The target was the core domain of a ClpS adaptor protein from a marine metagenome. In bacteria, ClpS delivers proteins to the ClpAP protease for degradation.

Target sequence: MEIVIETPQIQDPKRHVKVRPKIKKPNLFAVILVNDNFTTMEFVIYILKTIFEKSDEEAMAIMLNVHQKGKGTAGVYPFQIAEQKAYETKMAAQANEYPLQVELDEIDT

Starting binder, a 63-residue minibinder: SSSDKEKEENRERIVYLIEFVKELKERMKNNGGDSEENERLESLIIIAIKMIIKLIKKIEEEQ

Backbone model:
């Protein structure tokens, strides 16, 4: 007499992936660095060059926006990538004991 | 006018960049002669100075 083993309930991820809602372009998100009185300008440039792959000139210009306007856009990406880069930025700031804040703003078309 | 606002914003950027250059020079002074760090800091100083020059030219061209 063999006992039937219950199979665990498994959702079929391929069926979920194949759903085609009405065409909806991927929303883009801006990763925003927020000014504070403790995070150094050099650290902001380091983040922009390493995590956001900005050139020296681009990083300098964005850093100036952070200081002068209170916020600067580090880059624009689909949500998953924007969230990953925001997380990496928060982790790098925490590791260096900086209170740098990061926001995600959805870009409307 | 909005042109005057842009000139003032660019002047503020020059001040920030000068302050940034001063910070980098102070770090070079205090890091015990770390040549790899100093090469990196010097590169940033050069870029900041180039941007200061561009901003000065922009202010002069805008009247």
């Amino acid at each position: 007499m063999e006992i039937v083993i219950e199979t665990p309930q498994i959702q079929d991820p391929k069926r979920h992936v194949k759903v085609r809602p009405k065409i909806k372009k991927p929303n883009l998100f801006a990763v925003i660095l927020v000014n504070d009185n403790f995070t150094t300008m050099e650290f902001v440039i380091y983040i922009l060059k390493t995590i956001f792959e900005k050139s020296d000139e681009e990083a300098m210009a964005i850093m100036l926006n952070v200081h002068q306007k209170g916020k600067g856009t580090a880059g624009v990406y689909p949500f998953q990538i924007a969230e990953q880069k925001a997380y990496e930025t928060k982790m790098a700031a925490q590791a260096n004991e900086y209170p740098l804040q990061v926001e995600l703003d959805e870009i409307d078309t | 006018s909005s042109s005057d606002k842009e000139k003032e914003e660019n002047r503020e950027r020059i001040v920030y960049l000068i302050e940034f250059v001063k910070e980098l020079k102070e770090r070079m002074k205090n890091n015990g002669g770390d040549s790899e760090e100093n090469e990196r800091l010097e590169s940033l100083i050069i870029i900041a100075i180039k941007m200061i020059i561009k901003l000065i030219k922009k202010i002069e061209e805008e009247q």

The site was a helical surface of the target. It offered the hydrophobic side chains of M41, I45, M60, A61 and L64, the acidic E42, D56 and E57, and the polar or basic N65, H67, Q68 and K69. The binder met it with two helices.

Every structure here, and every gain, loss or tie, was a computational estimate rather than a measurement. Each mutant was built from and compared with the parent sequence, meaning the best design up to that point. All changes were made in the binder.

## Mutant 1: R13Q, A48P, K50P

Together, R13Q, A48P and K50P greatly weakened predicted binding. The mutant could not be placed reliably on the target. In the parent, R13 on helix 1 had hydrogen bonded to target N65 and Q68, while on helix 2, A48 lay against target M60 and K50 made no lasting contact. Proline lacks the backbone hydrogen that helices depend on, so two so close together may have disrupted helix 2.

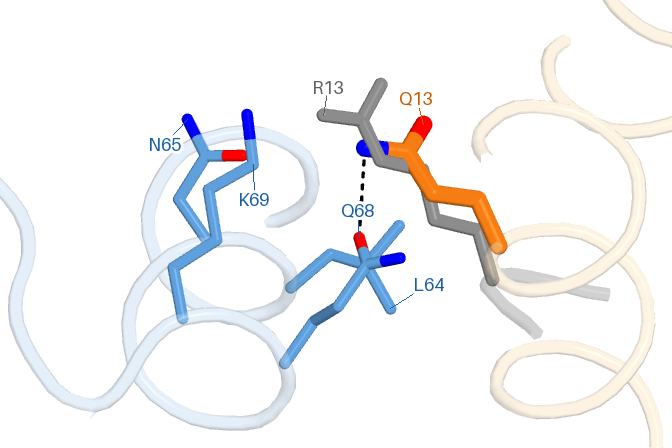
R13Q near target L64, N65, Q68 and K69, with the old side chain in gray, the new one in orange and target residues in blue. In every panel, a dashed line is a polar contact in that particular model; the text counts only contacts that most of the models share.

## Mutant 2: Y16M

Given Y16M, the mutant was expected to surpass the parent sequence in binding. The tyrosine on helix 1 had rested against target H67 and Q68. Methionine kept those contacts and also reached target L64, probably because a flexible, nonpolar chain could settle against the leucine more easily than a rigid ring. Y16M was carried forward.

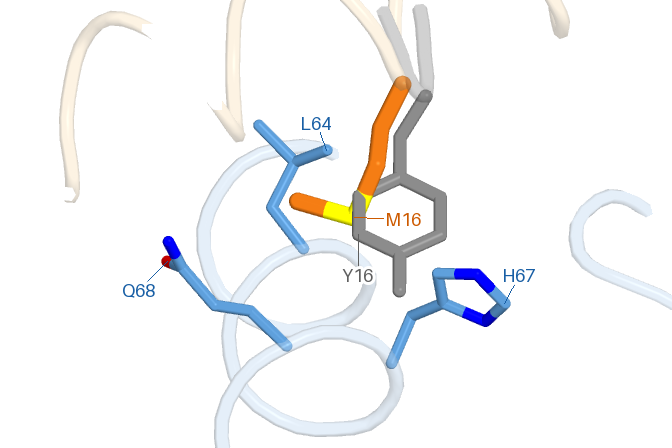
Y16M with target L64, H67 and Q68.

## Mutant 3: E9D, L17I, R40V

E9D, L17I and R40V made the binder a far worse predicted partner, with no dependable bound structure. Binder E9 and R40 had formed salt bridges with target K69 and E42, respectively, and binder L17 had covered target M60 and L64. Aspartate shortened one charged side chain, valine removed another, and isoleucine moved a branch next to the backbone. Any of these could have mattered.

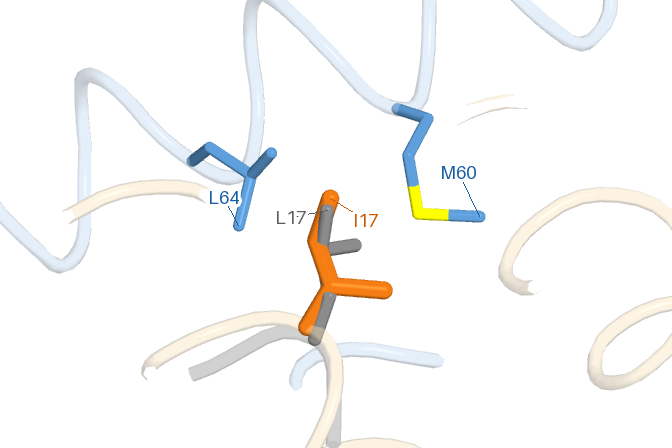
L17I beside target M60 and L64.

## Mutant 4: F20L, E23K, R27P

The combination of F20L, E23K and R27P appeared inconsequential for computed binding. On helix 1, leucine took over the phenylalanine's contacts with target M41, E42, I45 and M60. Proline gave up R27's salt bridge to target E42, but the new K23 came to lie against that glutamate, and binder S43 gained a hydrogen bond to target D56. Gains and losses may have cancelled. The parent was kept.

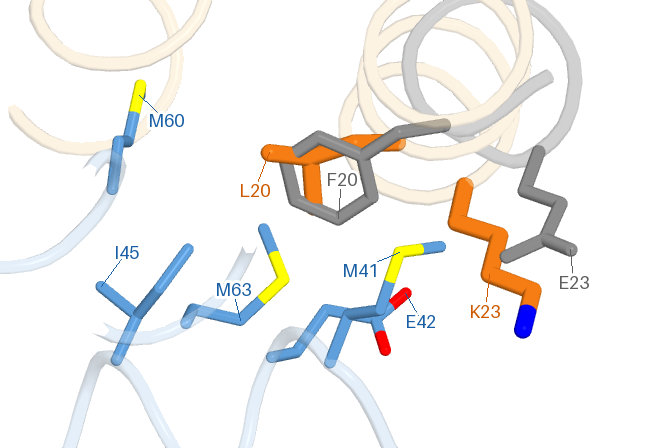
F20L and E23K with target M41, E42, I45, M60 and M63.

## Mutant 5: L17Y, I47F, A48M

With L17Y, I47F and A48M, predicted binding deteriorated sharply. No trustworthy complex emerged. Binder L17, I47 and A48 had all touched target M60, and each replacement was larger. Crowding around that methionine was a plausible cause, though no single change could be blamed.

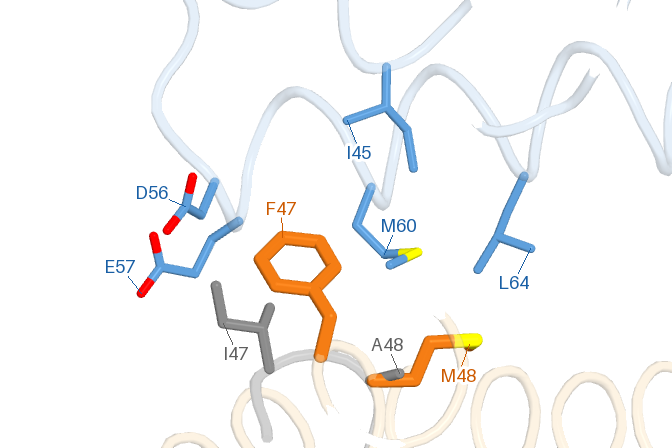
I47F and A48M with target I45, D56, E57, M60 and L64.

## Mutant 6: E12H, F20K, A48M

The E12H, F20K and A48M mutant lost much of its predicted affinity. Its position on the target became uncertain. Binder E12 had hydrogen bonded to target Q68, and binder F20 had occupied the largely nonpolar patch around target M41, I45 and M60. Lysine brought a charge to that patch, which is usually costly, while methionine at 48 again added bulk beside target M60.

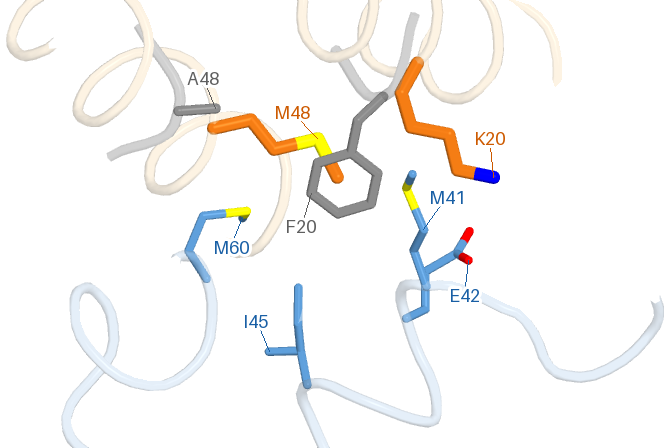
F20K and A48M with target M41, E42, I45 and M60.

## Mutant 7: E12H, L24K, R40N

E12H, L24K and R40N substantially weakened modelled binding. Where binder L24 had only grazed target E42, the lysine formed a salt bridge with it. But N40 no longer reached that glutamate, and binder R27 lost its bridge as well. H12 still touched target Q68, without the former hydrogen bond. The new ion pair evidently did not make up for the other effects.

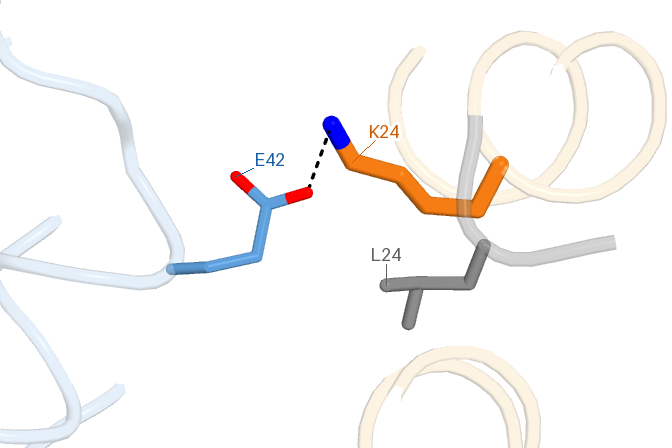
L24K next to target E42.

## Mutant 8: E12S, L44V, A48I

Carrying E12S, L44V and A48I, the binder was expected to fall far short of the parent sequence. It found no convincing way to sit on the target. Serine may have been too short for E12's hydrogen bond to target Q68. On helix 2, L44 had only brushed target I45 and M60, and A48 had lain against M60. Valine and isoleucine both branch near the backbone and suit helices less well than the residues they replaced.

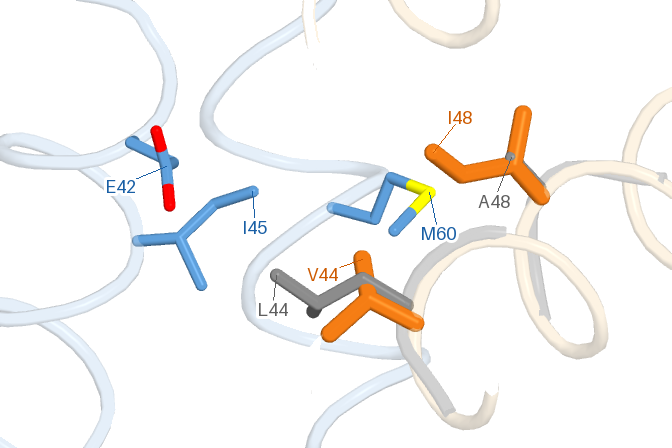
L44V and A48I, laid onto the earlier design's pose, with target E42, I45 and M60.

## Mutant 9: I47T

I47T made the binder bind better in the prediction. Threonine on helix 2 touched the same target residues as isoleucine had: D56, E57 and M60. With two of those acidic, a smaller, more polar side chain probably suited this border of the hydrophobic patch. Nearby, binder S43 gained a hydrogen bond to target D56, while on helix 1, R13 gained contact with target L64 and M16 left target H67. I47T joined Y16M in the parent sequence.

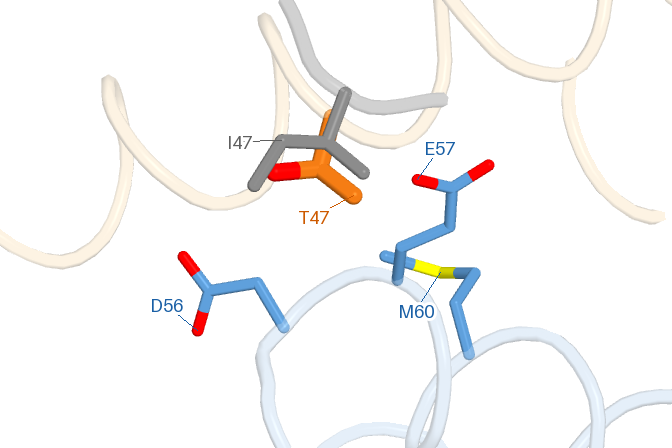
I47T with target D56, E57 and M60.

## Mutant 10: A48L

Placed alone in the parent sequence, A48L proved highly unfavorable to predicted binding. No reliable complex was obtained. Alanine's methyl group had sat directly against target M60, and there was apparently no room for more. This isolated change suggested that bulk at 48 could have been enough to sink mutants 5, 6 and 8.

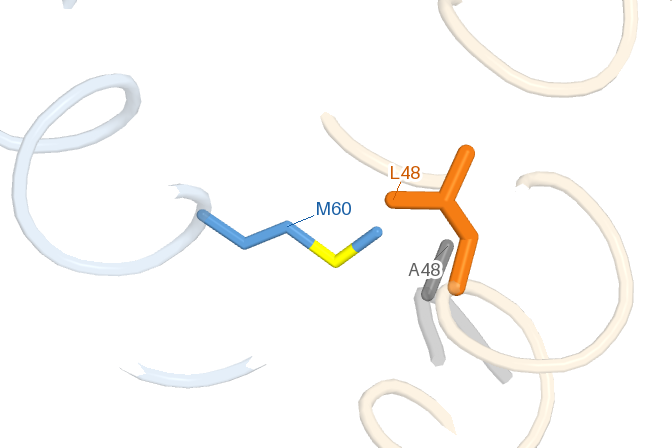
A48L beside target M60.

## Mutant 11: F20L, S43T, K54R

With F20L, S43T and K54R, computed binding held steady. Binder L20 kept target M41 and I45 and traded E42 for M60. On helix 2, T43 lost serine's hydrogen bond to target D56, while R54 preserved lysine's salt bridge to target E57. Each change kept the general character of its side chain, which may explain the tie. None was carried forward.

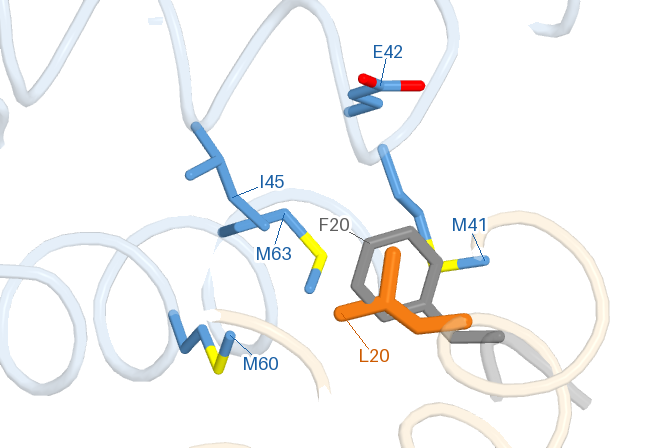
F20L with target M41, E42, I45, M60 and M63.

## Mutant 12: E9V, L24R, T47H

The mutant with E9V, L24R and T47H suffered a large drop in predicted affinity. Its binding mode was left unresolved. In the parent, binder E9 had made a backbone hydrogen bond with target Q68, and binder L24 had hardly reached target E42. Histidine put a ring where the small T47 had fitted against target D56, E57 and M60. Crowding there was one possible cause among several.

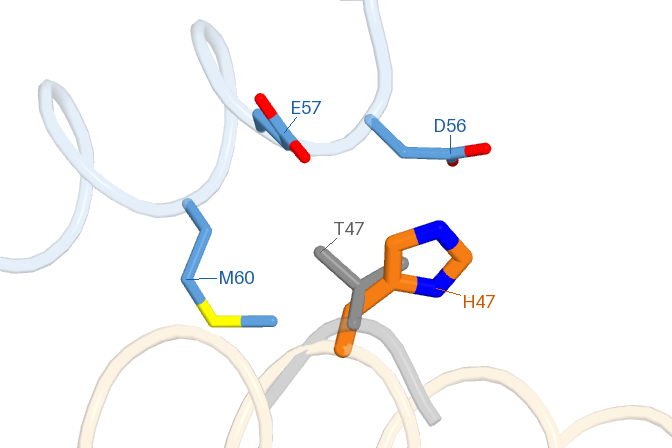
T47H with target D56, E57 and M60.

## Mutant 13: R27K, A48W, K54L

R27K, A48W and K54L severely weakened predicted binding. The model settled on no credible arrangement. Lysine kept the charge with which binder R27 had paired with target E42, but leucine could not replace binder K54's salt bridge to target E57. Tryptophan at 48 was the leading suspect, since even leucine had not been tolerated opposite target M60.

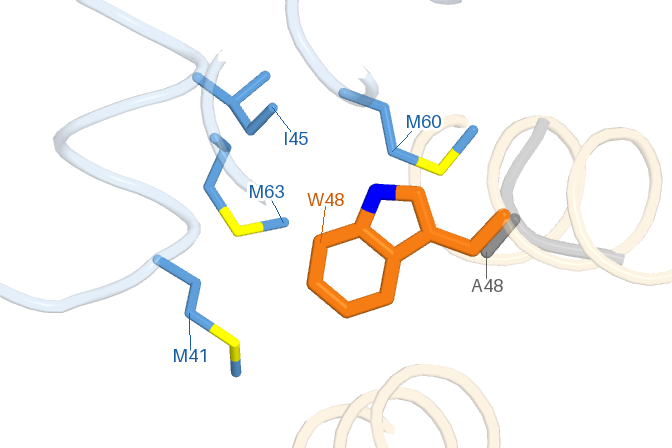
A48W with target M41, I45, M60 and M63.

## Mutant 14: M16T, L24M, R27E

Given M16T, L24M and R27E, the binder was expected to fall short of the parent sequence. Binder T16 touched target L64 and H67 and hydrogen bonded to Q68, but the parent's hydrogen bonds to Q68 from binder E9, E12 and R13 were lost, with E12 making a backbone one instead. Binder M24 rested against target E42. R27E removed a salt bridge to that glutamate, and binder E37 now lay close to it, so repulsion may have contributed.

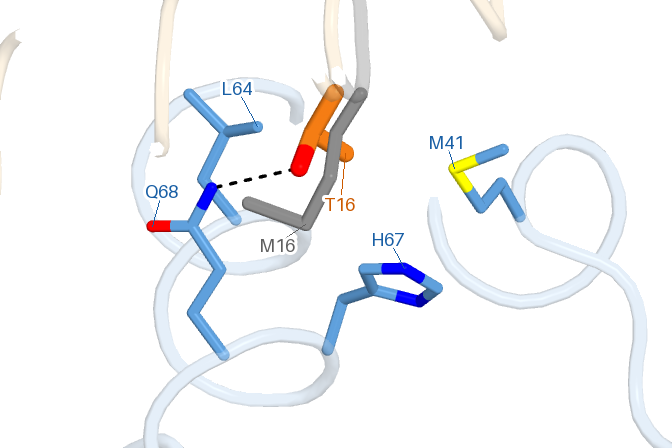
M16T with target M41, L64, H67 and Q68.

## Mutant 15: F20M

F20M made the binder a worse predicted partner for the target. Phenylalanine had touched target M41, E42 and I45, whereas methionine touched M41, I45 and M60. Leucine had made those same contacts in mutant 11 without a net loss, so contacts alone did not explain the result. A ring or a branched chain may have filled this patch better than a slender, flexible one.

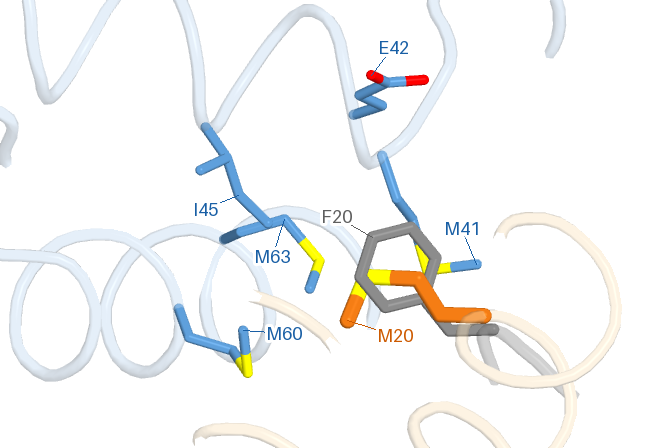
F20M with target M41, E42, I45, M60 and M63.

## Mutant 16: R13K, R27Q, L55Y

Taken together, R13K, R27Q and L55Y were favorable to predicted binding. On helix 2, L55 had made no lasting contact, but tyrosine reached target L64. Binder K13 stayed against target L64 and Q68 while giving up arginine's hydrogen bonds to N65 and Q68. Binder Q27 replaced the salt bridge to target E42 with a hydrogen bond, and binder L44 came to rest on target M60.

Better coverage of the hydrophobic surface may have outweighed the lost polar interactions, though no change was tested alone. All three were carried forward.

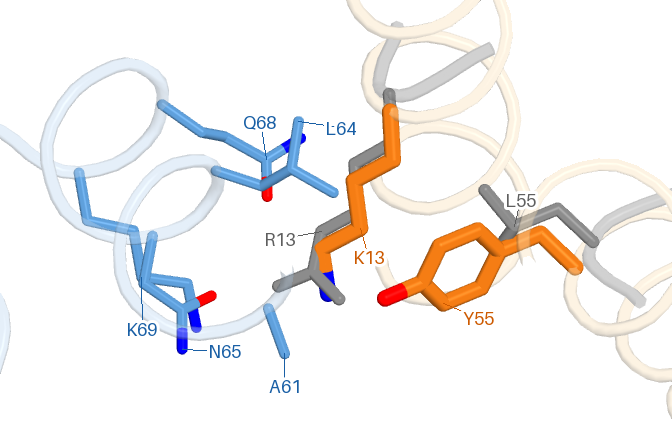
R13K and L55Y with target A61, L64, N65, Q68 and K69.

## Mutant 17: K22A

With K22A, modelled binding stayed level with the parent sequence. Neither lysine nor alanine at this helix 1 position kept contact with the target, so the lost charge apparently mattered little. The change was not kept.

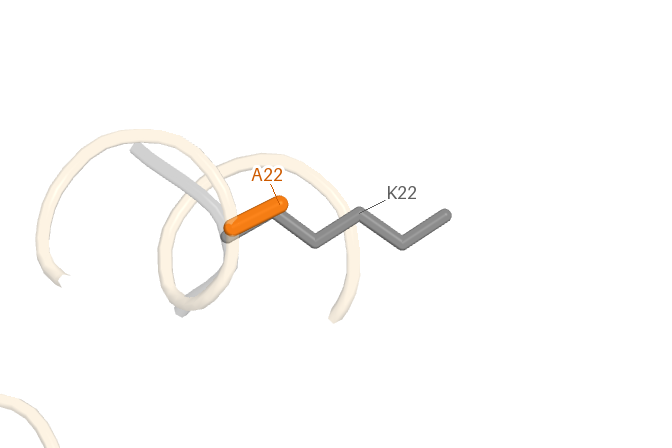
K22A, with no target residue close enough to be drawn.

## Mutant 18: S35V

The S35V mutant kept about the same predicted affinity. This helix 2 position stayed clear of the target with either side chain, leaving valine no target surface to bury. The parent sequence stood.

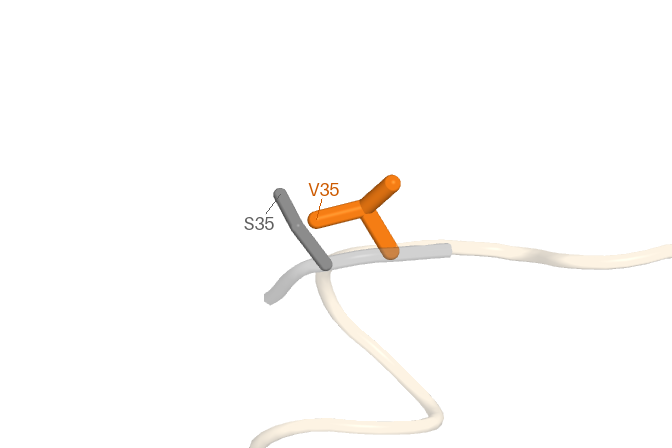
S35V, with no target residue near enough to be shown.

## The final design

The best design was mutant 16, which differed from the start by R13K, Y16M, R27Q, I47T and L55Y. Its predicted binding was far better than the starting binder's, and its interface was modelled with confidence.

Final sequence: SSSDKEKEENREKIVMLIEFVKELKEQMKNNGGDSEENERLESLIITAIKMIIKYIKKIEEEQ

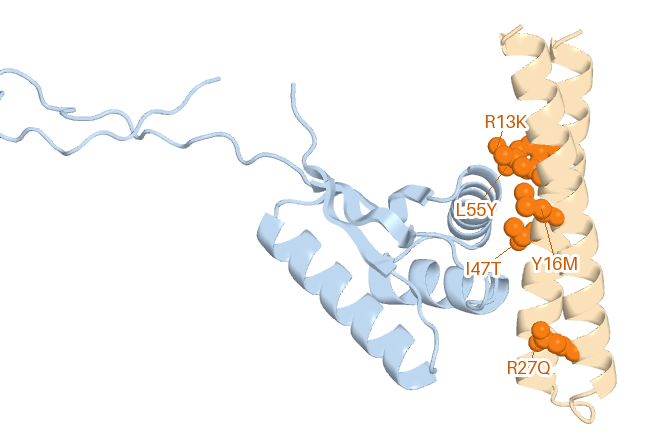
The whole final complex, with the target in pale blue, the binder in pale orange and the side chains that differ from the start as orange spheres.

## What this target wants from a binder

The predictions favored a close hydrophobic fit around target M60 and L64. Binder L44, T47, A48 and M51 surrounded M60, and K13, M16, L17 and Y55 covered L64. Position 48 needed to stay small: every replacement of alanine came with a large predicted loss, including leucine on its own. Position 47, next to target D56 and E57, preferred small, polar threonine to isoleucine, and position 16 preferred flexible methionine to tyrosine. Position 20, against target M41 and I45, was well served by phenylalanine. Leucine was tolerated there alongside other changes, but methionine did worse.

Around that core, the favored design matched the target's polar groups. Binder E9 and E12 engaged target Q68, with E9 also pairing with K69. Binder R40 and Q27 held target E42, S43 bonded to D56, and K54 paired with E57. Every mutant that altered E9, E12 or R40 fared much worse in the predictions, although always with other changes present. A positive charge at 27 was dispensable, and the substitutions at 22 and 35, away from the target, made little difference.

Above all, the predictions argued against bulk at 48. With less certainty, because these came in combinations, they also disfavored rings at 47, a charge at 20, an acid at 27 and prolines within helix 2.